How does a small helical protein grip a surface where positive charges lie among aromatic rings? Arginine and lysine offer both charged tips and greasy stems, so each binder side chain faces a trade-off between pairing charges and excluding water. The target here is a metallopeptidase from Actinomycetes, and the binder is a 63-residue minibinder.

Target sequence: MGFSALEMWSTELGITVSVAPEPQNSDYESGLAQVEGHEWHVRTGRNTPSKPGAFVAFWQRGVGGQTQPFSDDGMNAGLLVFVRNDVRRGLFRFSAGHLAELGITAADGQPGKRGFRVYPSWCEGLNSQARAMQRAQSSAFEEY

Starting binder: GFEEILELIFDLIRDFYRALRKAKQQGDDQKVSKTIEKYGDDFDDFFDELESEIEEFFESLLQ

Predicted starting complex, target first:
């Protein structure tokens, strides 16, 4: 399985990373990466032609084999989401706490999500809901 | 893949039904409305992904 975005990013930063594929979400280059002594989930977002931003699947198998969101209490360091358009590339580095704040991981009173949209800084013309989400994600985002 | 996205949609339907039924049993009209909105967004996203997989499948047949 390829992790071309992670490999490009780590090469440009001059850091050594190791990554193992995850069995689910493979259309999103899913993996578990060791980055500077911490373990991160990794995904590459898929651009959607009809919508701004990129979609990310982020789910696990439950004990009955069903799909379910990840839980907050079992989360590693967080989630790295690589995004690009034709000319630009970027990375969201969502800590476990940030994922919980965004309602992505499951906890008491919060069911979590199996996937979500990310809005890189280059997304323009967003409606008010998407713009609010872009702002909520912006502290995690960097271009490289 | 295609099968994985269908699986996600069916699990979303199950979760939606359960959440909606619970909110109605509690008589919480705001929770009902929020549940419809939340799962509506999720369905929209995963139906877009399903459409992309179908388009990719048809493209592969034309080559």
């Amino acid at each position: 399985m390829g992790f071309s975005a992670l490999e490009m990013w780590s090469t440009e930063l001059g850091i050594t990373v190791s990554v193992a594929p995850e069995p689910q979400n493979s259309d999103y280059e899913s993996g578990l990466a060791q980055v500077e002594g911490h373990e991160w989930h990794v995904r590459t977002g898929r651009n959607t032609p009809s919508k701004p931003g990129a979609f990310v699947a982020f789910w696990q198998r439950g004990v009955g084999g069903q799909t379910q969101p990840f839980s907050d209490d079992g989360m590693n360091a967080g989630l790295l989401v690589f995004v690009r358009n034709d000319v630009r590339r970027g990375l969201f580095r969502f800590s476990a706490g940030h994922l919980a704040e965004l309602g992505i991981t499951a906890a008491d009173g919060q069911p979590g999500k199996r996937g979500f949209r990310v809005y890189p800084s280059w997304c323009e013309g967003l409606n008010s809901q998407a713009r609010a989400m872009q702002r909520a994600q912006s502290s995690a985002f960097e271009e490289y | 893949g295609f099968e994985e996205i269908l699986e996600l949609i069916f699990d979303l339907i199950r979760d939606f039904y359960r959440a909606l039924r619970k909110a109605k049993q509690q008589g919480d009209d705001q929770k009902v409305s929020k549940t419809i909105e939340k799962y509506g967004d999720d369905f929209d996203d995963f139906f877009d992904e399903l459409e992309s997989e179908i388009e990719e499948f048809f493209e592969s047949l034309l080559q």

Every structure and binding effect described here is computed by a prediction model, not measured in a laboratory. Each design mutates the working design, the best so far, and is compared with it.

## Design 1

Q: In binder helix 1, L8 packs against the target's W59, T67 and R114. In helix 2, D48 touches the target's T48 and pairs with its K51. Would L8H/D48T be predicted to bind more weakly or more strongly?

A: Far more weakly, most likely. The model cannot place the binder confidently. Making a nonpolar contact polar and removing a salt bridge could both hurt, and their effects cannot be separated.

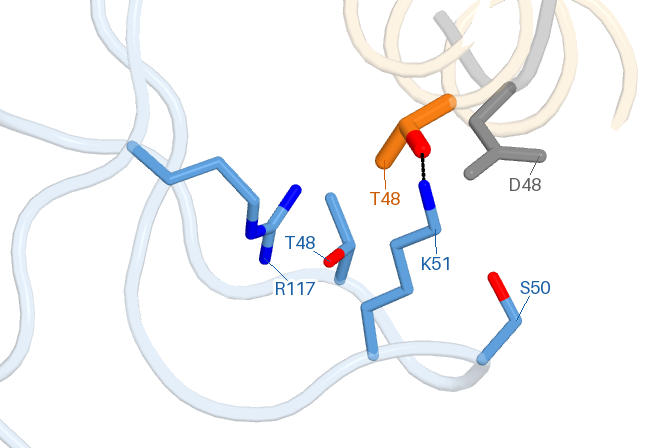
D48T near the target's T48, K51 and R117, with the old side chain gray, the new one orange and target residues blue. Here and below, any dashes link polar atoms that lie close in one sampled model; the description keeps to bonds found in a majority of the models.

## Design 2

Q: Binder D42, in helix 2, forms a salt bridge with the target's K113. Would predicted binding be better or worse after D42Q?

A: Neither; it should be similar. Glutamine lies against K113 and hydrogen-bonds to the target's R114 backbone, perhaps making up for the lost charge pair. D42 stays for now.

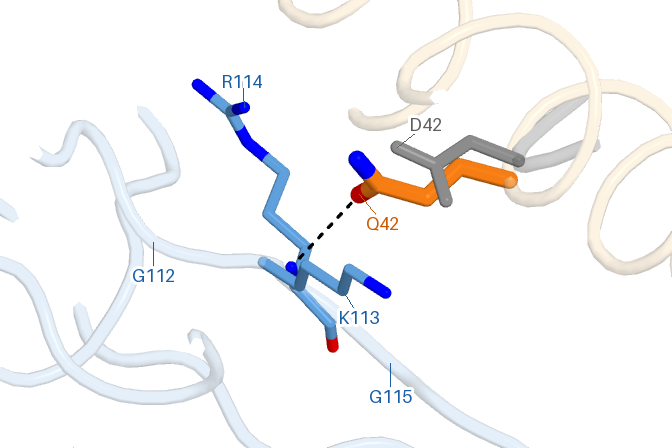
D42Q beside the target's K113 and R114.

## Design 3

Q: Binder L8 nestles among the target's W59, T67 and R114. Does L8W compromise modelled binding?

A: Yes, it does. Tryptophan keeps R114 but trades the other two for the target's F55 and A57, while binder D45 changes salt-bridge partners. The large ring probably disturbs the fit.

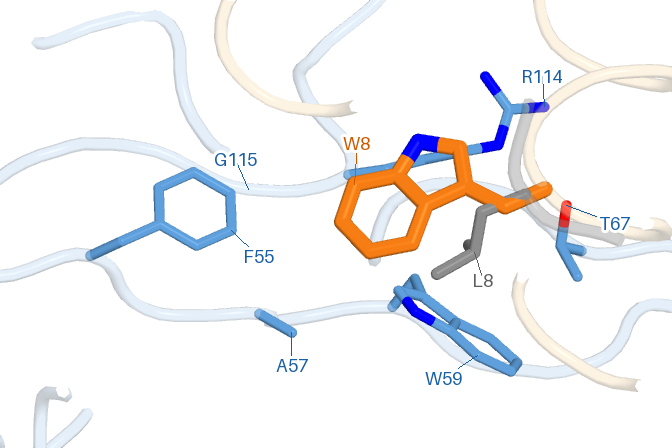
L8W among the target's F55, A57, W59, T67 and R114.

## Design 4

Q: Binder E49, in helix 2, hydrogen-bonds to the target's Y28, pairs with its R46 and touches its F55. How does predicted binding shift, if at all, with E49V?

A: It shifts upward. Valine keeps only the F55 contact, while binder D48 exchanges the target's K51 for R117 as its charge partner and hydrogen-bonds to the target's T48. A nonpolar group may suit the ring better than a carboxylate, which is costly to strip of water. E49V enters the working design.

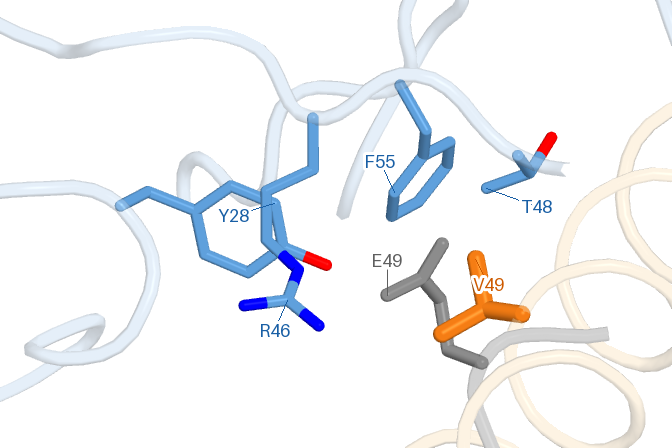
E49V with the target's Y28, R46 and F55.

## Design 5

Q: Binder D11, in helix 1, hydrogen-bonds to the target's T67, and binder F46, in helix 2, rests on its F55 and R114. Would D11T/F46H be expected to weaken or strengthen binding?

A: Weaken it, most likely. Threonine leaves T67 for R114, and histidine keeps F55 but trades R114 for the target's G115. Either the lost hydrogen bonds or the more polar ring could be responsible.

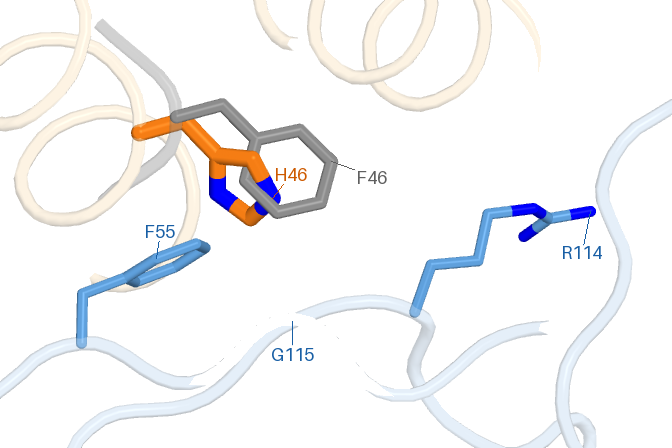
F46H near the target's F55, R114 and G115.

## Design 6

Q: Binder D42 pairs with the target's K113, while D45, a turn along helix 2, pairs with its K51 and R117 and touches F55. Would modelled binding be better or worse after D42P/D45L?

A: Worse, apparently. Proline makes no lasting contact, leucine lies against the target's F55, F116 and R117, and binder D48 loses its hydrogen bond and salt bridge. Proline may distort the helix, but this pair cannot show which mutation is costly.

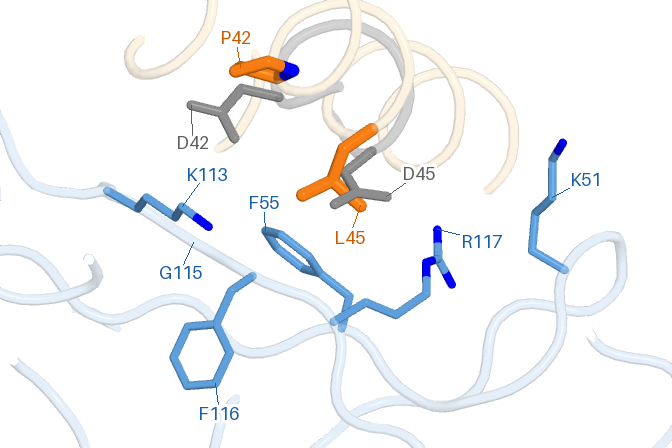
D42P/D45L facing the target's F55, K113, F116 and R117.

## Design 7

Q: In helix 2, binder D41 hydrogen-bonds to the target's Q129, and D42 pairs with its K113. Does D41E/D42E compromise predicted binding?

A: No, it matches the working design. E41 keeps the hydrogen bond, while E42 leans on K113 and bonds to the target's R114 backbone. Both positions seem to have room for longer side chains. Neither mutation is kept.

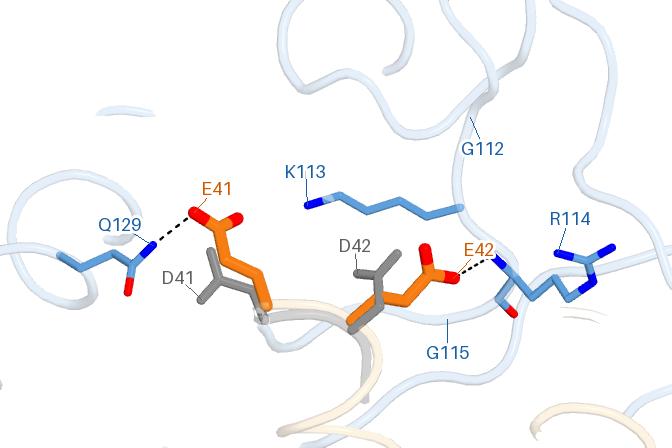
D41E/D42E near the target's K113, R114 and Q129.

## Design 8

Q: Binder D45 touches the target's F55 and pairs with its K51 and R117. Does D45P shift computed binding?

A: It shifts downward. Proline touches F55 and R117 without salt bridges. Lacking a backbone NH, it probably fits poorly in the helix.

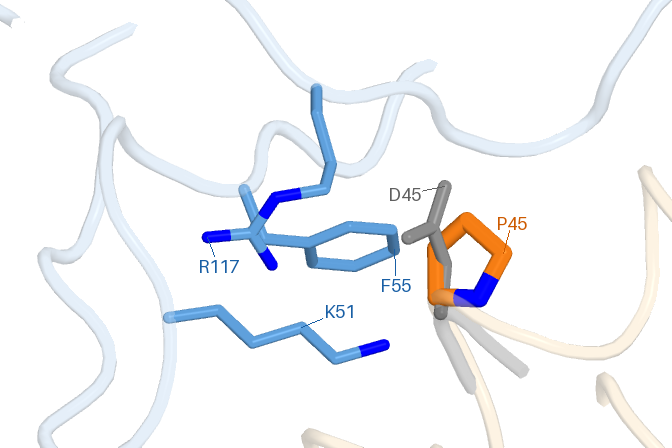
D45P with the target's K51, F55 and R117.

## Design 9

Q: Binder E7, in helix 1, pairs with the target's R61 and touches its T67. Would E7F be predicted to bind more weakly or more strongly?

A: More weakly, most likely. Phenylalanine finds no stable partner, so the salt bridge seems to be lost with nothing in return.

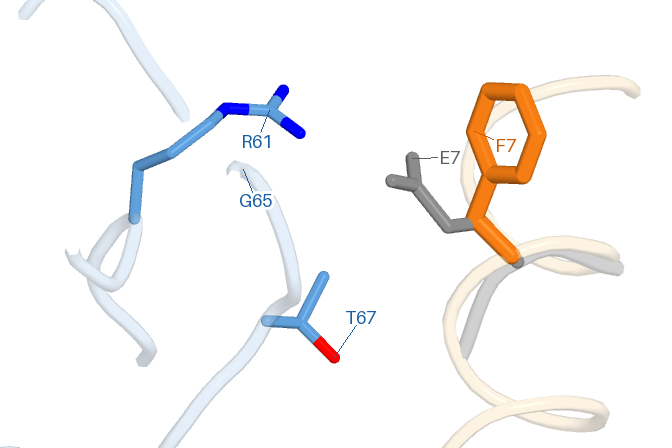
E7F near the target's R61 and T67.

## Design 10

Q: Binder D11 hydrogen-bonds to the target's T67, and K38, in helix 2, rests on its P111. Would predicted binding be better or worse after D11A/K38P?

A: Neither; it should be similar. Alanine touches the target's R114, and proline has no persistent contact. D11's hydrogen bonds look dispensable, which casts suspicion on F46H in design 5 without settling it. The working design stands.

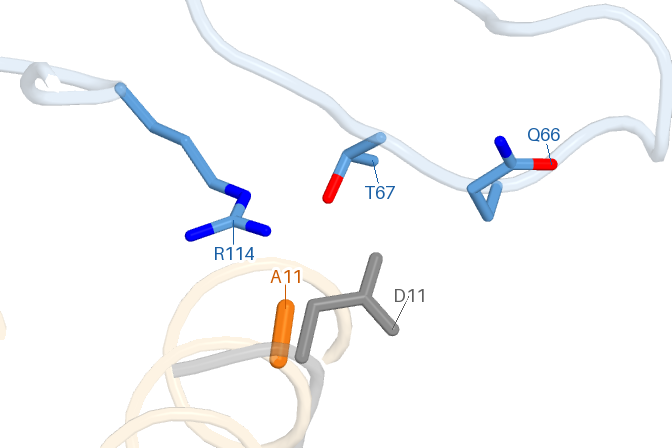
D11A near the target's T67 and R114.

## Design 11

Q: Binder D41 hydrogen-bonds to the target's Q129. Does D41H compromise modelled binding?

A: No, it is about level. Histidine keeps that bond and also packs against Q129, so a negative charge seems unnecessary here. It is not carried forward.

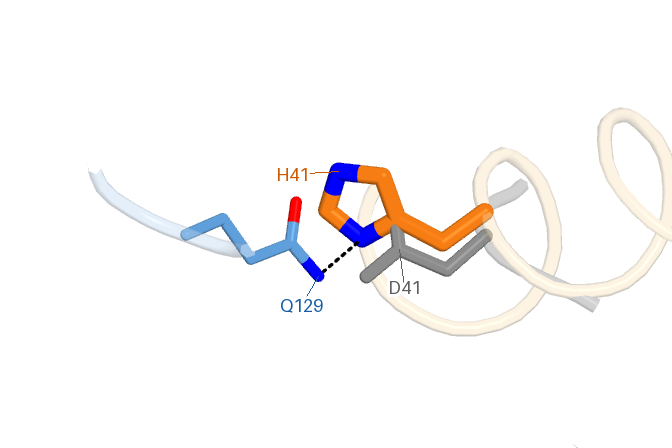
D41H beside the target's Q129.

## Design 12

Q: Starting again from binder D41 and its bond to the target's Q129, how does predicted binding respond to D41L?

A: It hardly shifts. Leucine touches Q129 without hydrogen bonding, suggesting that this bond adds little. D41 stays.

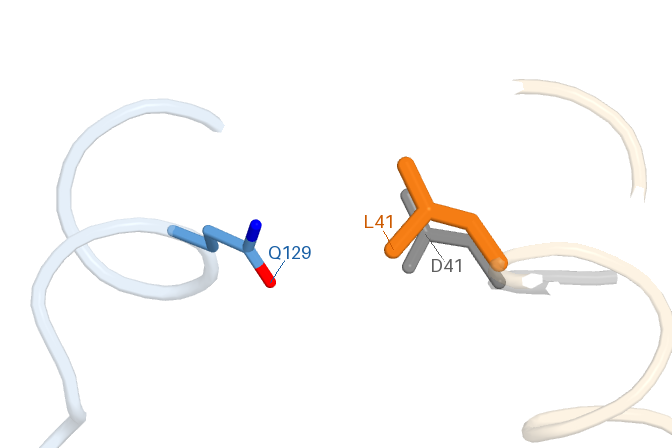
D41L beside the target's Q129.

## Design 13

Q: Binder D48 hydrogen-bonds to the target's T48, touches its K51 and pairs with its R117. Would D48W be expected to weaken or strengthen binding?

A: Weaken it, most likely. Tryptophan rests on the target's T48 and P49, which apparently cannot repay the lost polar bonds beside two positive residues.

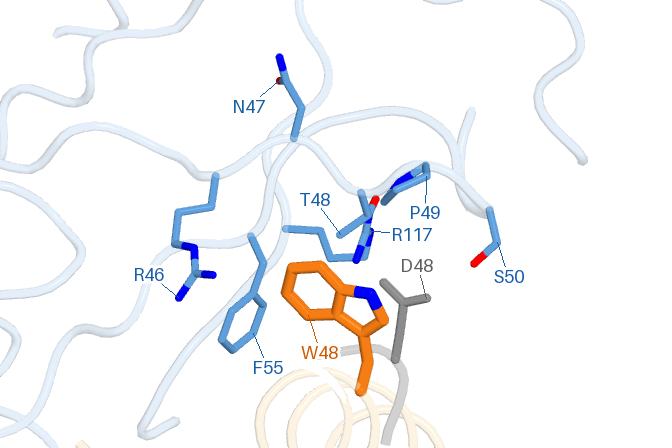
D48W near the target's T48, P49 and R117.

## Design 14

Q: In helix 1, binder E4 touches the target's W59 and sits near its similarly charged D27, while binder R14 has no regular partner. Would computed binding be better or worse after E4D/R14S?

A: Neither; it should be similar. Aspartate loses W59 and remains near D27, and serine makes no lasting contact. The ring contact may matter little. Neither mutation is kept.

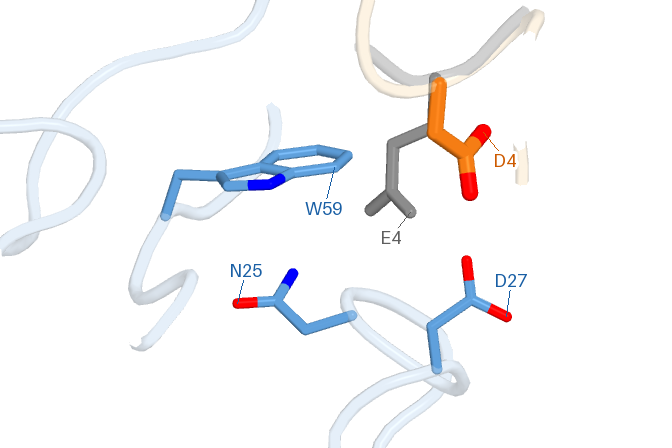
E4D near the target's D27 and W59.

## Design 15

Q: Binder K38 rests on the target's P111, and D42 pairs with its K113. Does K38F/D42Q compromise predicted binding?

A: No, it is an improvement. Phenylalanine covers both P111 and K113, and glutamine also lies against K113. D42Q alone changed little in an earlier background, so F38 is the likelier contributor, perhaps by replacing a positive charge with a ring near the target's lysine. Both join the working design.

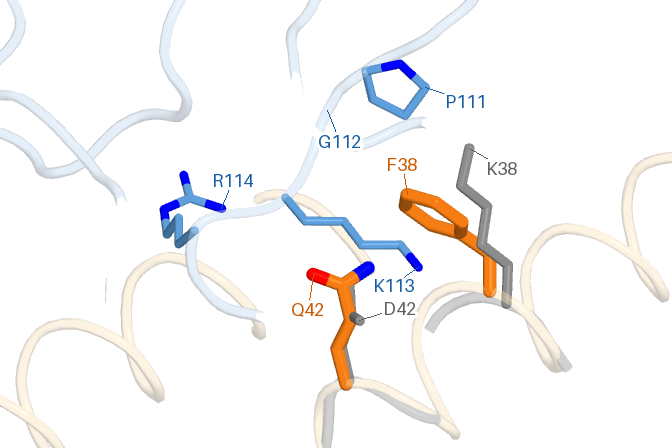
K38F/D42Q against the target's P111 and K113.

## Design 16

Q: Binder L12, in helix 1, only grazes the target's R114. Does L12Y shift modelled binding?

A: It shifts downward. Tyrosine packs against R114 and hydrogen-bonds to its backbone, but binder F46 loses touch with that arginine. The new ring may crowd out a more useful contact.

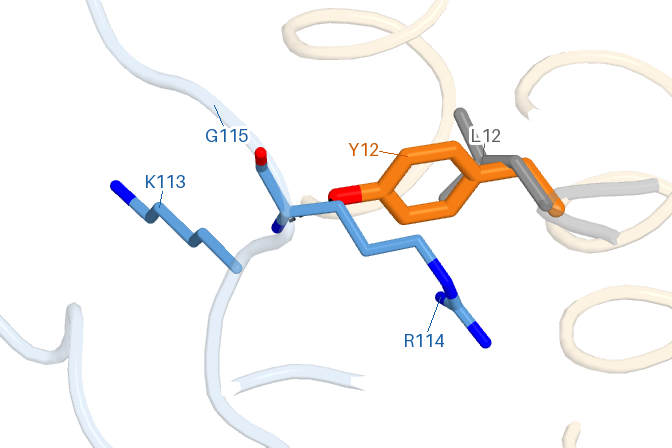
L12Y beside the target's R114.

## Design 17

Q: Binder Q42 lies against the target's K113, and S52, further along helix 2, just brushes its T48 and P49. Would Q42L/S52I be predicted to bind more weakly or more strongly?

A: Probably neither; roughly equal. Leucine keeps the K113 contact, and isoleucine settles onto T48 and P49. The contacts do not explain why the extra packing brings no gain. The working design is unchanged.

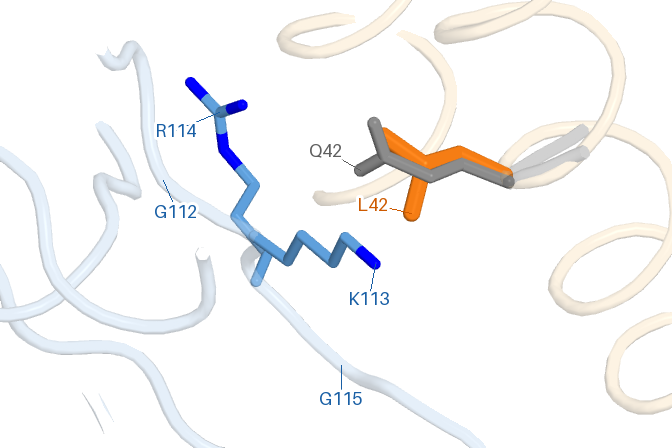
Q42L beside the target's K113.

## Design 18

Q: Binder D45 pairs with the target's K51 and R117 and touches its F55. Would predicted binding be better or worse after D45L?

A: Better. Leucine packs against F55 and R117, while binder D48 switches its salt bridge from R117 to K51. As with valine at 49, nonpolar cover probably suits F55, and leucine supplies it without proline's strain on the helix. This points to D42P as the trouble in design 6, though the background differs. D45L is kept.

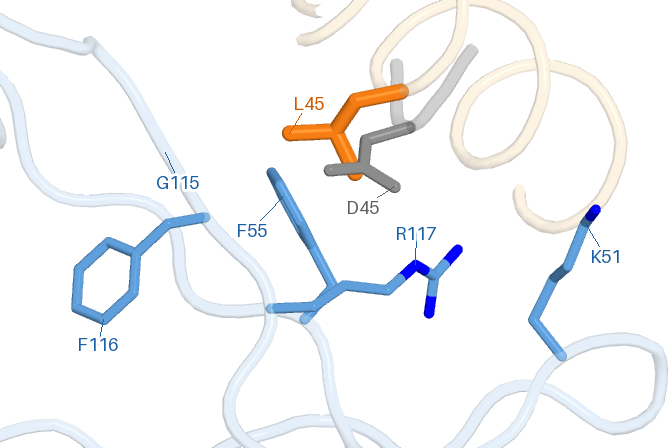
D45L with the target's K51, F55 and R117.

## What the target wants

The best design overall carries K38F/D42Q/D45L/E49V. It has a confidently modelled interface and is predicted to bind far better than the starting binder.

Final binder: GFEEILELIFDLIRDFYRALRKAKQQGDDQKVSKTIEFYGDQFDLFFDVLESEIEEFFESLLQ

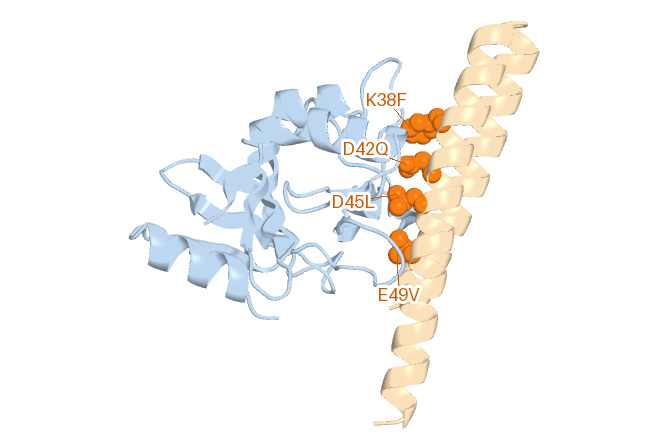
The final complex, with the target pale blue, the binder pale orange and the mutated side chains as orange spheres.

The predictions favor nonpolar cover for the target's F55, supplied by binder L45, F46 and V49, even at the cost of salt bridges. They favor leucine at binder position 8 against the target's W59, T67 and R114, and probably phenylalanine at 38 against its P111 and K113. Acids remain preferred at binder 7, facing the target's R61, and at 48, near its K51 and R117. Binder 41 and 42 accept charged, polar or aliphatic side chains, and 11 seems not to need its hydrogen bonds.

The predictions disfavor large aromatics at binder 7, 8, 12 and 48, and proline at 45 and probably 42. Histidine at 8 or 46 is also suspect, though each appears only alongside another mutation.